User: Two sequences first. The target is a ferredoxin from Actinomycetes, one of the small iron-sulfur proteins that carry electrons.
Target sequence: MTDTGTRTASGAGVTITIDHELCYGTGACARRASDVFVILGDVQAETGKSYVRADVAWDQVDGATVKSAADACPWAAIEVSG
The binder is an antibody Fv, heavy-chain variable domain followed by light-chain.
Starting design: VH: QVQLVQSGAEVKKPGSSVKVSCKASGGTFDFLVISWVRQAPGQGLEWMGWILIDYGKTNYAQKFQGRVIITADESSNTAYMELNSLKSEDTAVYYCAKDNTRDMVGGRYEAANYIDIWGQGTMVTVSS VL: DIVLTQTPLSLPVSLGDQASISCRSSQSVSKNSRYSLFHWYLQKPGQSPKLLIYKISNRASGVPDRFSGSGSGTDFTLKISRVEAEDLGVYFCSQSYGPKSITFGAGTKLELK

Here is the predicted structure of the unmutated complex.
Amino acid sequence: MTDTGTRTASGAGVTITIDHELCYGTGACARRASDVFVILGDVQAETGKSYVRADVAWDQVDGATVKSAADACPWAAIEVSG
Amino acid sequence: QVQLVQSGAEVKKPGSSVKVSCKASGGTFDFLVISWVRQAPGQGLEWMGWILIDYGKTNYAQKFQGRVIITADESSNTAYMELNSLKSEDTAVYYCAKDNTRDMVGGRYEAANYIDIWGQGTMVTVSS
Amino acid sequence: DIVLTQTPLSLPVSLGDQASISCRSSQSVSKNSRYSLFHWYLQKPGQSPKLLIYKISNRASGVPDRFSGSGSGTDFTLKISRVEAEDLGVYFCSQSYGPKSITFGAGTKLELK
Repeated sequence: MTDTGTRTASGAGVTITIDHELCYGTGACARRASDVFVILGDVQAETGKSYVRADVAWDQVDGATVKSAADACPWAAIEVSG
Repeated sequence: QVQLVQSGAEVKKPGSSVKVSCKASGGTFDFLVISWVRQAPGQGLEWMGWILIDYGKTNYAQKFQGRVIITADESSNTAYMELNSLKSEDTAVYYCAKDNTRDMVGGRYEAANYIDIWGQGTMVTVSS
Repeated sequence: DIVLTQTPLSLPVSLGDQASISCRSSQSVSKNSRYSLFHWYLQKPGQSPKLLIYKISNRASGVPDRFSGSGSGTDFTLKISRVEAEDLGVYFCSQSYGPKSITFGAGTKLELK
């Protein structure tokens, strides 16, 4: 079930929602905020999707950096609130 | 502000291939998503696929999967569409087009996928 | 695959008439309106298509307010309140589905009686 639907993660007043219908795993978000986002699956085989890392140190997350990383997504797959 | 200029008309024989070029100017090429759309004479529009330039990521319509190859050359700001194993029904005008994949609405981005800038089209005629 | 059915395929009008073009999607259903969206294009003779209406009801830059779009679910409509000579051509509806696909209707030719 990791290649469809919506994924939400929260911490320290920041909520991140990733819509896998819109995500094609380009890696822009992970390159800009690698401590928060990871691409799982094979981008070359077109199965890669963005996920919020399970080990995020929420007390160290900069909300503005996460939003900038989300804004790099071509199809607006990532929404950041908080 | 973005302009798309395509290569000239081509006449091809069945079984051959065609490669149409699409040169972009007036924008940041690396951030574009370029779609290719064709139109057979007297017919409607048919989406073939897109390329996200920055990563070379492509997605093809199922009808063209295995016959179409969309590529880009960042050094020349040019996208390409190659269609292989041509048949007479591939006779069409081929357009490259800028896909606006997202809009800013109320302070956040939303998916959009509308095409606002079209190249002038390239006529490809496949005849024996 | 989504199929868009436009009606009518040919719409003869007199200048000044109101015109209405329908587009119906074979698959209702976006679970999220953020990625299953409808647009309209006009192609005048000998020209490339041109964006007319995006995201159901938003007019593209330079499109007169006599054009309006509406709809929801599977049923979408383009209206022209008073047809002018410059409005003649073929109108295409389009449904986009995020990064996955773009589909076009077969077109409606708006032409003089």
What does the site look like?

Advisor: It mixes grease and charge. The target's Leu22, Tyr24, Pro74 and Trp75 offer hydrophobic and aromatic surface. Asp3, Asp19, Glu21 and Glu79 bring negative charge, Arg31 and Lys67 positive charge, and the backbone from Asp71 to Ala76 can hydrogen-bond. The heavy-chain covers much of the Tyr24 and Trp75 area, while the light-chain sits closer to Glu21. Residues are counted sequentially along each chain, not by an antibody scheme. Every structure and every binding effect here is computed, read from a structure prediction model's scoring of the interface; none was measured. Each trial is compared with the current lead, at first the starting design.

User: Trial 1 pairs heavy-chain tyrosine 109 to phenylalanine, in the third loop, with light-chain lysine 100 to arginine, also in a third loop. What happens?

Advisor: Computed binding goes down, so the current lead stays. In the lead, Tyr109 packs on the target's Asp71 and Lys100 forms a salt bridge with its Glu21. The variant's interface isn't modelled reliably enough to show what replaces them. Arginine keeps the positive charge, so charge alone doesn't explain the drop, and the two changes can't be separated.

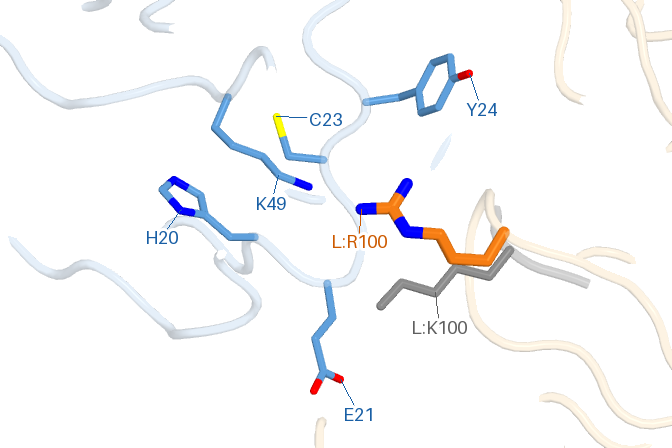
Light-chain lysine 100 to arginine, old side chain gray, new one orange, and target residues His20, Glu21, Cys23, Tyr24 and Lys49 blue. These views use one predicted model apiece and draw its polar contacts as dashes; the text follows the consensus of the predictions, so the two can differ.

User: Trial 2 takes heavy-chain arginine 108 to methionine, in the third loop, and light-chain arginine 34 to valine, in the first. Better or worse?

Advisor: It scores far below the current lead in silico and is dropped. Arg108 had a salt bridge with the target's Glu79, and Arg34's side chain hydrogen-bonded to the backbone of Ala76. Neither new side chain can form such a bond, which probably contributes, though the variant's own contacts are uncertain.

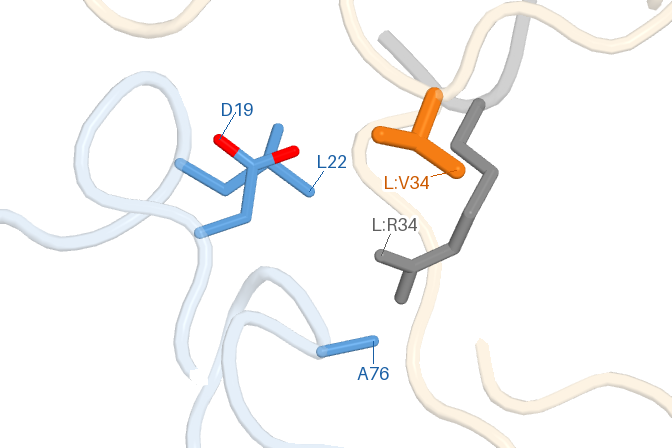
Light-chain arginine 34 to valine, laid onto the earlier design's pose, with target residues Asp19, Leu22 and Ala76.

User: Trial 3 returns to heavy-chain position 108, arginine to tyrosine this time, and adds light-chain tyrosine 35 to phenylalanine in the first loop.

Advisor: Together they are predicted to impair binding badly, and the lead is unchanged. Arg108 again gives up its charge opposite the target's Glu79, a likely part of the loss. Tyr35 packs on Asp19, Glu21 and Leu22; phenylalanine keeps the ring but lacks the hydroxyl. With no dependable model of the new contacts, the share of each change stays open.

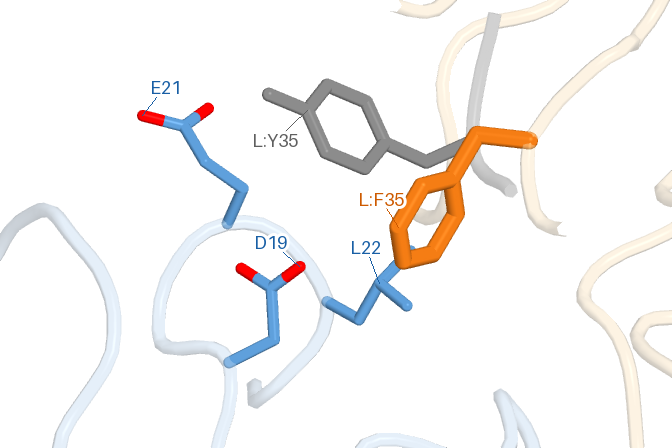
Light-chain tyrosine 35 to phenylalanine, laid onto the earlier design's pose, with target residues Asp19, Glu21 and Leu22.

User: Trial 4 stays in the third heavy-chain loop: threonine 101 to alanine and alanine 111 to aspartate.

Advisor: The pair underperforms the current lead by a wide margin in silico and isn't kept. Thr101's side chain hydrogen-bonded to the backbone of the target's Pro74 and packed on Trp75, while Ala111 packed on Leu22. Alanine can't make that hydrogen bond, and aspartate brings charge to a greasy spot; either could plausibly hurt. The new arrangement isn't predicted with confidence.

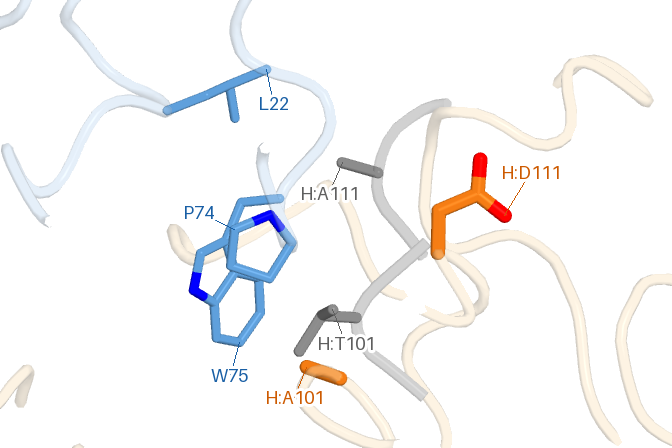
Heavy-chain threonine 101 to alanine and alanine 111 to aspartate, with target residues Leu22, Pro74 and Trp75.

User: Trial 5 makes two changes in the third light-chain loop, tyrosine 97 to histidine and proline 99 to leucine.

Advisor: Computed binding goes down sharply, and the lead holds. Tyr97 had a hydrogen bond to the target's Glu21, and Pro99 packed on Leu22, Tyr24 and Trp75. Leucine is hydrophobic too, so greasiness alone evidently doesn't secure the result. The variant's contacts can't be read reliably, and no trial separates the two changes.

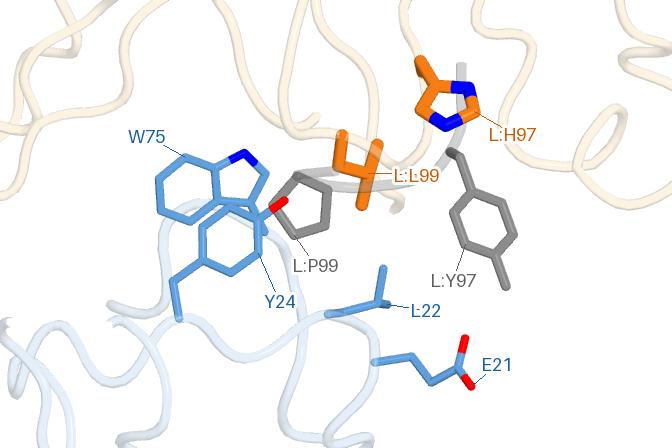
Light-chain tyrosine 97 to histidine and proline 99 to leucine, with target residues Glu21, Leu22, Tyr24 and Trp75.

User: Trial 6 tries heavy-chain threonine 101 to glutamate, with glycine 107 to threonine in the same loop.

Advisor: This scores below the current lead in silico, so neither change is carried forward. Thr101 is the residue bonded to the target's Pro74 backbone and resting on Trp75; Gly107 has only a marginal contact with Lys67. A larger, charged side chain at 101 may disturb that fit, but the model doesn't settle on a clear replacement.

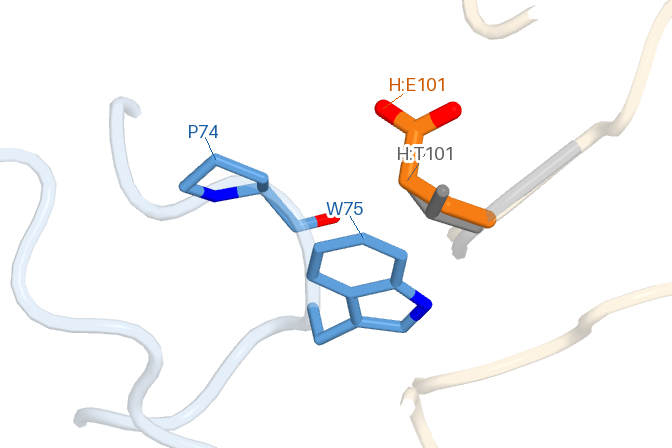
Heavy-chain threonine 101 to glutamate, with target residues Pro74 and Trp75.

User: Trial 7 has methionine 104 to arginine and alanine 111 to proline, both in the third heavy-chain loop.

Advisor: It outperforms the current lead in silico and becomes the new one, with both changes carried forward. Pro111 packs on the target's Ala76 as well as Leu22, where Ala111 reached only Leu22. Heavy-chain Leu52 gains packing on Trp75, although Asn113 loses its hydrogen bond there. Position 104 has no lasting target contact before or after. The extra nonpolar packing may help, but the pair was scored as one.

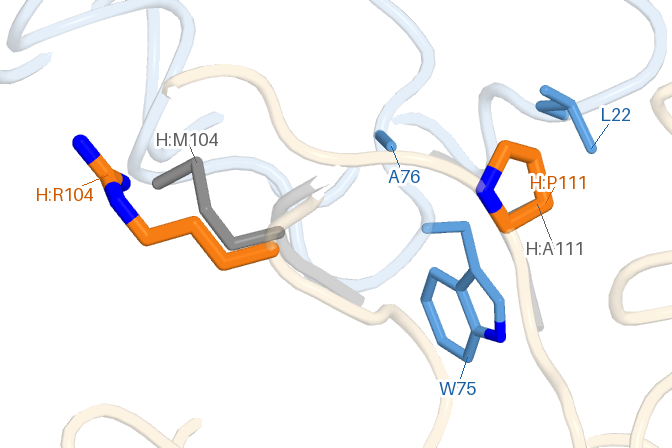
Heavy-chain alanine 111 to proline and methionine 104 to arginine, with target residues Leu22, Trp75 and Ala76.

User: Trial 8 replaces arginine 102 with phenylalanine and tyrosine 109 with asparagine, again in the third heavy-chain loop.

Advisor: The prediction is much weaker binding, and the current lead remains. Arg102's side chain had hydrogen bonds to the backbone of the target's Asp71 and Cys73; Phe102 packs on Pro74 and Ala76 instead. Asn109 swaps packing on Asp71 for a hydrogen bond to it. The whole pose shifts, and Leu52, Tyr55 and Pro111 lose packing on Trp75, Thr26 and Leu22. Losing the polar anchor at 102 is a reasonable suspect, not a proven one.

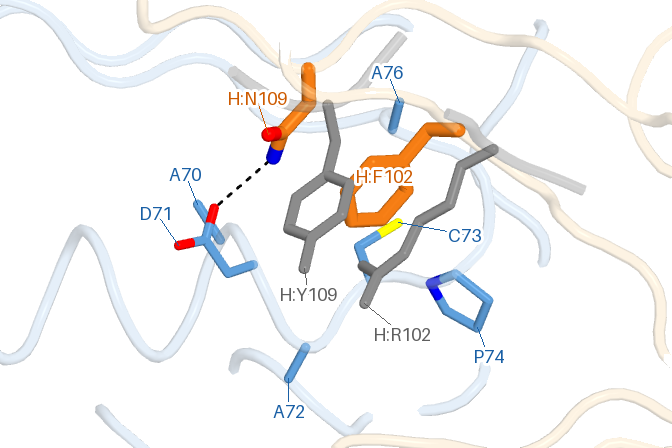
Heavy-chain arginine 102 to phenylalanine and tyrosine 109 to asparagine, with target residues Ala70, Asp71, Ala72, Cys73, Pro74 and Ala76.

User: Trial 9 combines heavy-chain tyrosine 55 to serine, in the second loop, with light-chain lysine 100 to valine.

Advisor: Computed binding goes down, and both changes are set aside. Tyr55 packed on the target's Thr26, but the small Ser55 finds no stable partner. Val100 can't keep Lys100's salt bridge with Glu21, and Leu52 also loses its packing on Trp75. Lost size and lost charge both fit the drop.

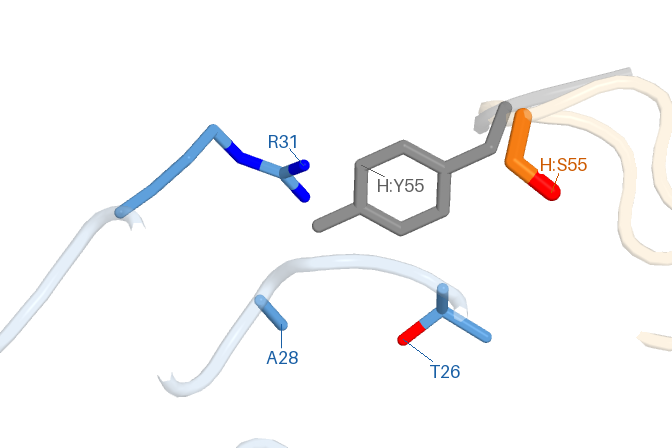
Heavy-chain tyrosine 55 to serine, with target residues Thr26, Ala28 and Arg31.

User: Trial 10 takes heavy-chain tryptophan 50 to leucine, in the second loop, and light-chain proline 99 to tyrosine.

Advisor: It falls far below the current lead in computed binding, and the lead stands. Trp50 packs on the target's Tyr24 and Trp75, and Pro99 on those two plus Leu22. Leucine is smaller and has no aromatic ring, which may cost packing. The interface isn't confidently modelled, so the effect of Tyr99 can't be judged by itself.

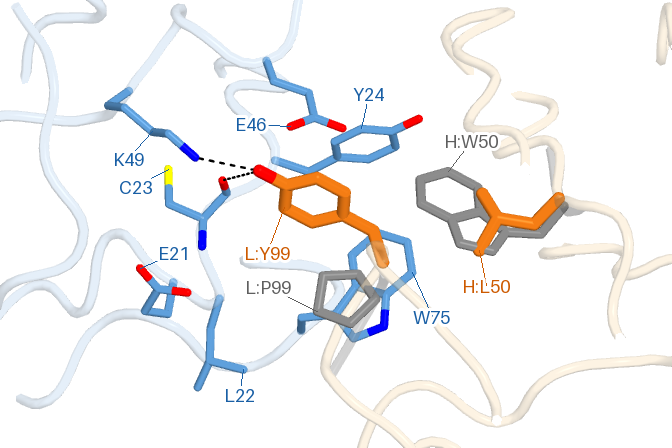
Light-chain proline 99 to tyrosine and heavy-chain tryptophan 50 to leucine, with target residues Glu21, Leu22, Cys23, Tyr24, Glu46, Lys49 and Trp75.

User: Trial 11 changes heavy-chain glutamate 110 to valine, in the third loop, and light-chain serine 36 to asparagine, in the first.

Advisor: The pair is predicted to improve binding, and it becomes the current lead. The contacts don't say why: position 110 only grazes the target's Ala76 before and after, and position 36 has no lasting target contact either way.

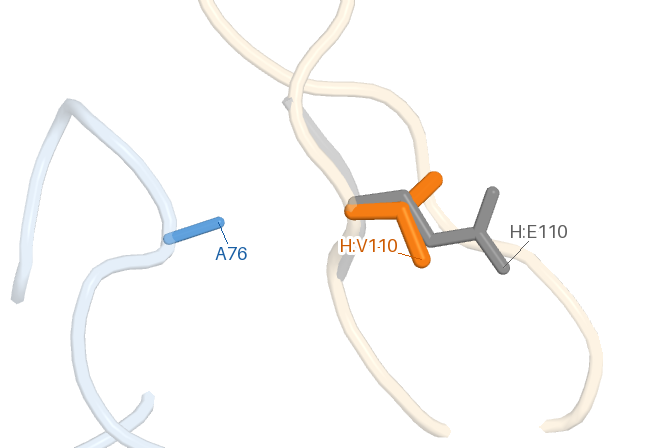
Heavy-chain glutamate 110 to valine, with target residue Ala76.

User: Trial 12 pairs heavy-chain aspartate 99 to leucine, in the third loop, with light-chain tyrosine 35 to arginine.

Advisor: It scores above the current lead in silico, and both changes are carried forward. Tyr35 packed on the target's Glu21 and Leu22. Arg35 forms salt bridges with Asp3 and Asp19, its side chain hydrogen-bonds to the backbone of Thr4, and it still packs on Glu21. Light-chain Tyr97 also regains a hydrogen bond to Glu21, while heavy-chain Leu52 and Lys57 lose some packing. Position 99 has no lasting contact in either version. Positive charge meeting an acidic patch is the likeliest reason, though Leu99 wasn't tested apart.

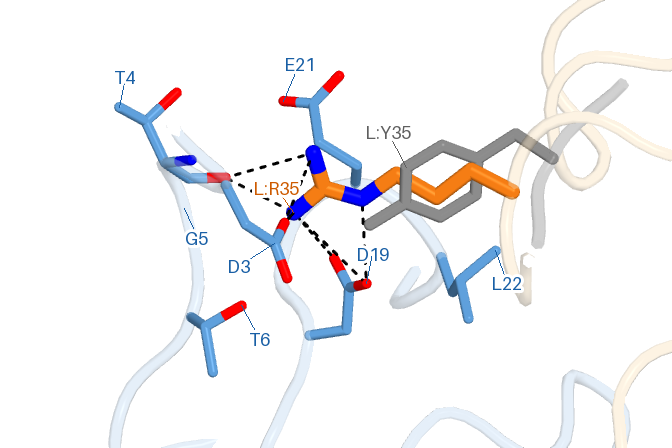
Light-chain tyrosine 35 to arginine, with target residues Asp3, Thr4, Gly5, Thr6, Asp19, Glu21 and Leu22.

User: Trial 13 brings heavy-chain glycine 107 to asparagine and light-chain tyrosine 97 to lysine.

Advisor: The result underperforms the current lead in silico, which is retained. Residue 107 keeps its backbone hydrogen bond to the target's Lys67. Lys97, however, has only a faint contact with Glu21, where Tyr97 both hydrogen-bonded and packed. New salt bridges, from Arg35 to Glu21 and from Lys100 to Glu46, don't rescue the score. Losing tyrosine's mix of ring and hydroxyl may matter.

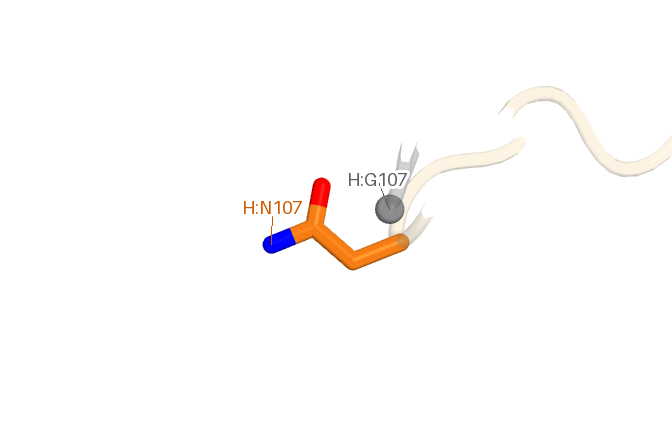
Heavy-chain glycine 107 to asparagine, with no target residue close enough to be drawn.

User: Trial 14 has heavy-chain asparagine 59 to valine, in the second loop, and arginine 108 to methionine.

Advisor: Predicted binding is far weaker, so the current lead stays. Val59 still packs on the target's Tyr24 but loses Asn59's hydrogen bond to it, a plausible cost of a nonpolar side chain. Arg108 now lies only loosely against Val80, and Met108 has no stable contact. Light-chain Arg35 and Tyr97 also lose contacts with Glu21, so the damage isn't confined to the changed positions.

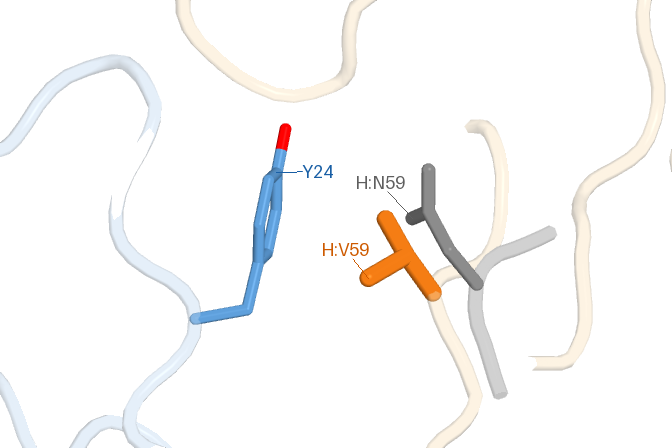
Heavy-chain asparagine 59 to valine, with target residue Tyr24.

User: Trial 15 changes valine 33 to asparagine, in the first heavy-chain loop, and tyrosine 55 to arginine, in the second.

Advisor: Computed binding goes down, and neither change is kept. Val33 packed on the target's Trp75, which Asn33 hardly meets. Tyr55 packed on Thr26 and Arg31 and hydrogen-bonded to Arg31; Arg55 instead places like charge near Arg31. That repulsion probably counts against the design, alongside the weaker packing at 33.

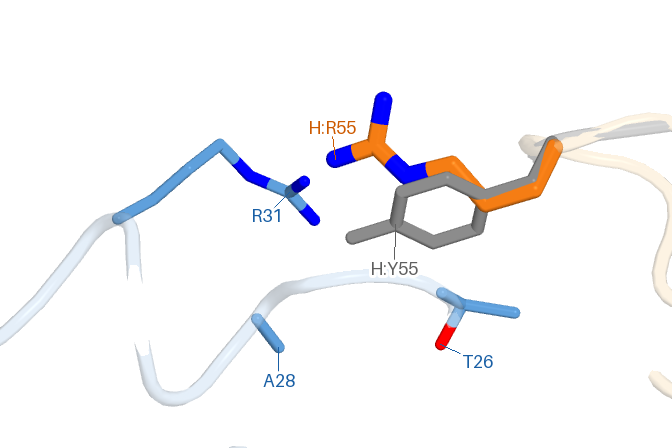
Heavy-chain tyrosine 55 to arginine, with target residues Thr26, Ala28 and Arg31.

User: Trial 16 takes heavy-chain asparagine 59 to methionine and light-chain lysine 100 to isoleucine.

Advisor: This scores below the current lead in silico, and the lead is unchanged. Met59 loses both the hydrogen bond and the packing Asn59 had with the target's Tyr24. Ile100 can't replace Lys100's salt bridge with Glu21 and is left with a slight contact there. Swapping polar or charged side chains for greasy ones is the probable weakness.

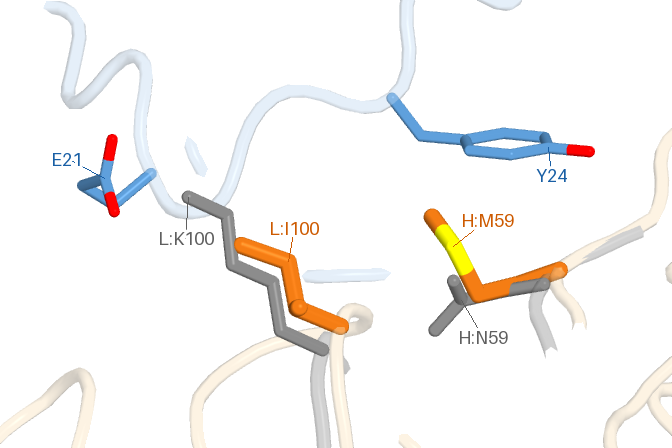
Heavy-chain asparagine 59 to methionine and light-chain lysine 100 to isoleucine, with target residues Glu21 and Tyr24.

User: Which design comes out best overall, and how does it differ from the start?

Advisor: The lead set in trial 12 is the overall best, with predicted binding far better than the start and a confidently modelled interface. It carries heavy-chain Leu99, Arg104, Val110 and Pro111, and light-chain Arg35 and Asn36.
Final design: VH: QVQLVQSGAEVKKPGSSVKVSCKASGGTFDFLVISWVRQAPGQGLEWMGWILIDYGKTNYAQKFQGRVIITADESSNTAYMELNSLKSEDTAVYYCAKLNTRDRVGGRYVPANYIDIWGQGTMVTVSS VL: DIVLTQTPLSLPVSLGDQASISCRSSQSVSKNSRRNLFHWYLQKPGQSPKLLIYKISNRASGVPDRFSGSGSGTDFTLKISRVEAEDLGVYFCSQSYGPKSITFGAGTKLELK

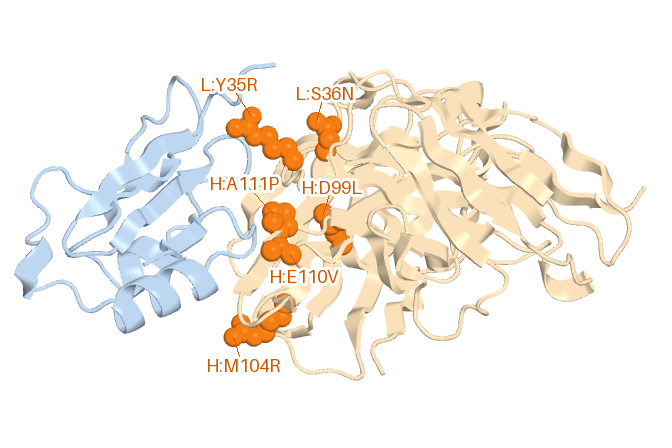
The whole final complex, target pale blue and binder pale orange, with side chains that differ from the start as orange spheres.

User: So what does this target want from a binder?

Advisor: The predictions favor a greasy, partly aromatic core against the target's Leu22, Tyr24, Pro74 and Trp75: heavy-chain Val33, Trp50, Leu52 and Pro111, with light-chain Pro99. Shape seems to matter there, since neither leucine nor tyrosine replaced Pro99 well.

Around it, they favor basic light-chain residues facing acid: Arg35 toward Asp3 and Asp19, Lys100 toward Glu21, and Arg34 toward Glu79. Charge isn't the whole story, as the trial with arginine at 100 also scored worse. Tyr97 supports the same patch, and both replacements tried there came with losses.

Polar anchors look worth keeping too: heavy-chain Thr101 and Arg102 on the backbone from Asp71 to Pro74, Asn59 on Tyr24, and Tyr55 beside Arg31. Heavy-chain Arg108 is best left alone, though its contacts in the lead don't explain why.

What to avoid, on these predictions, is acid against Leu22, extra positive charge beside Arg31, and greasy substitutes for Asn59 or Lys100. Every trial joined two changes, so each of these lessons is a lead to test singly, not a settled rule.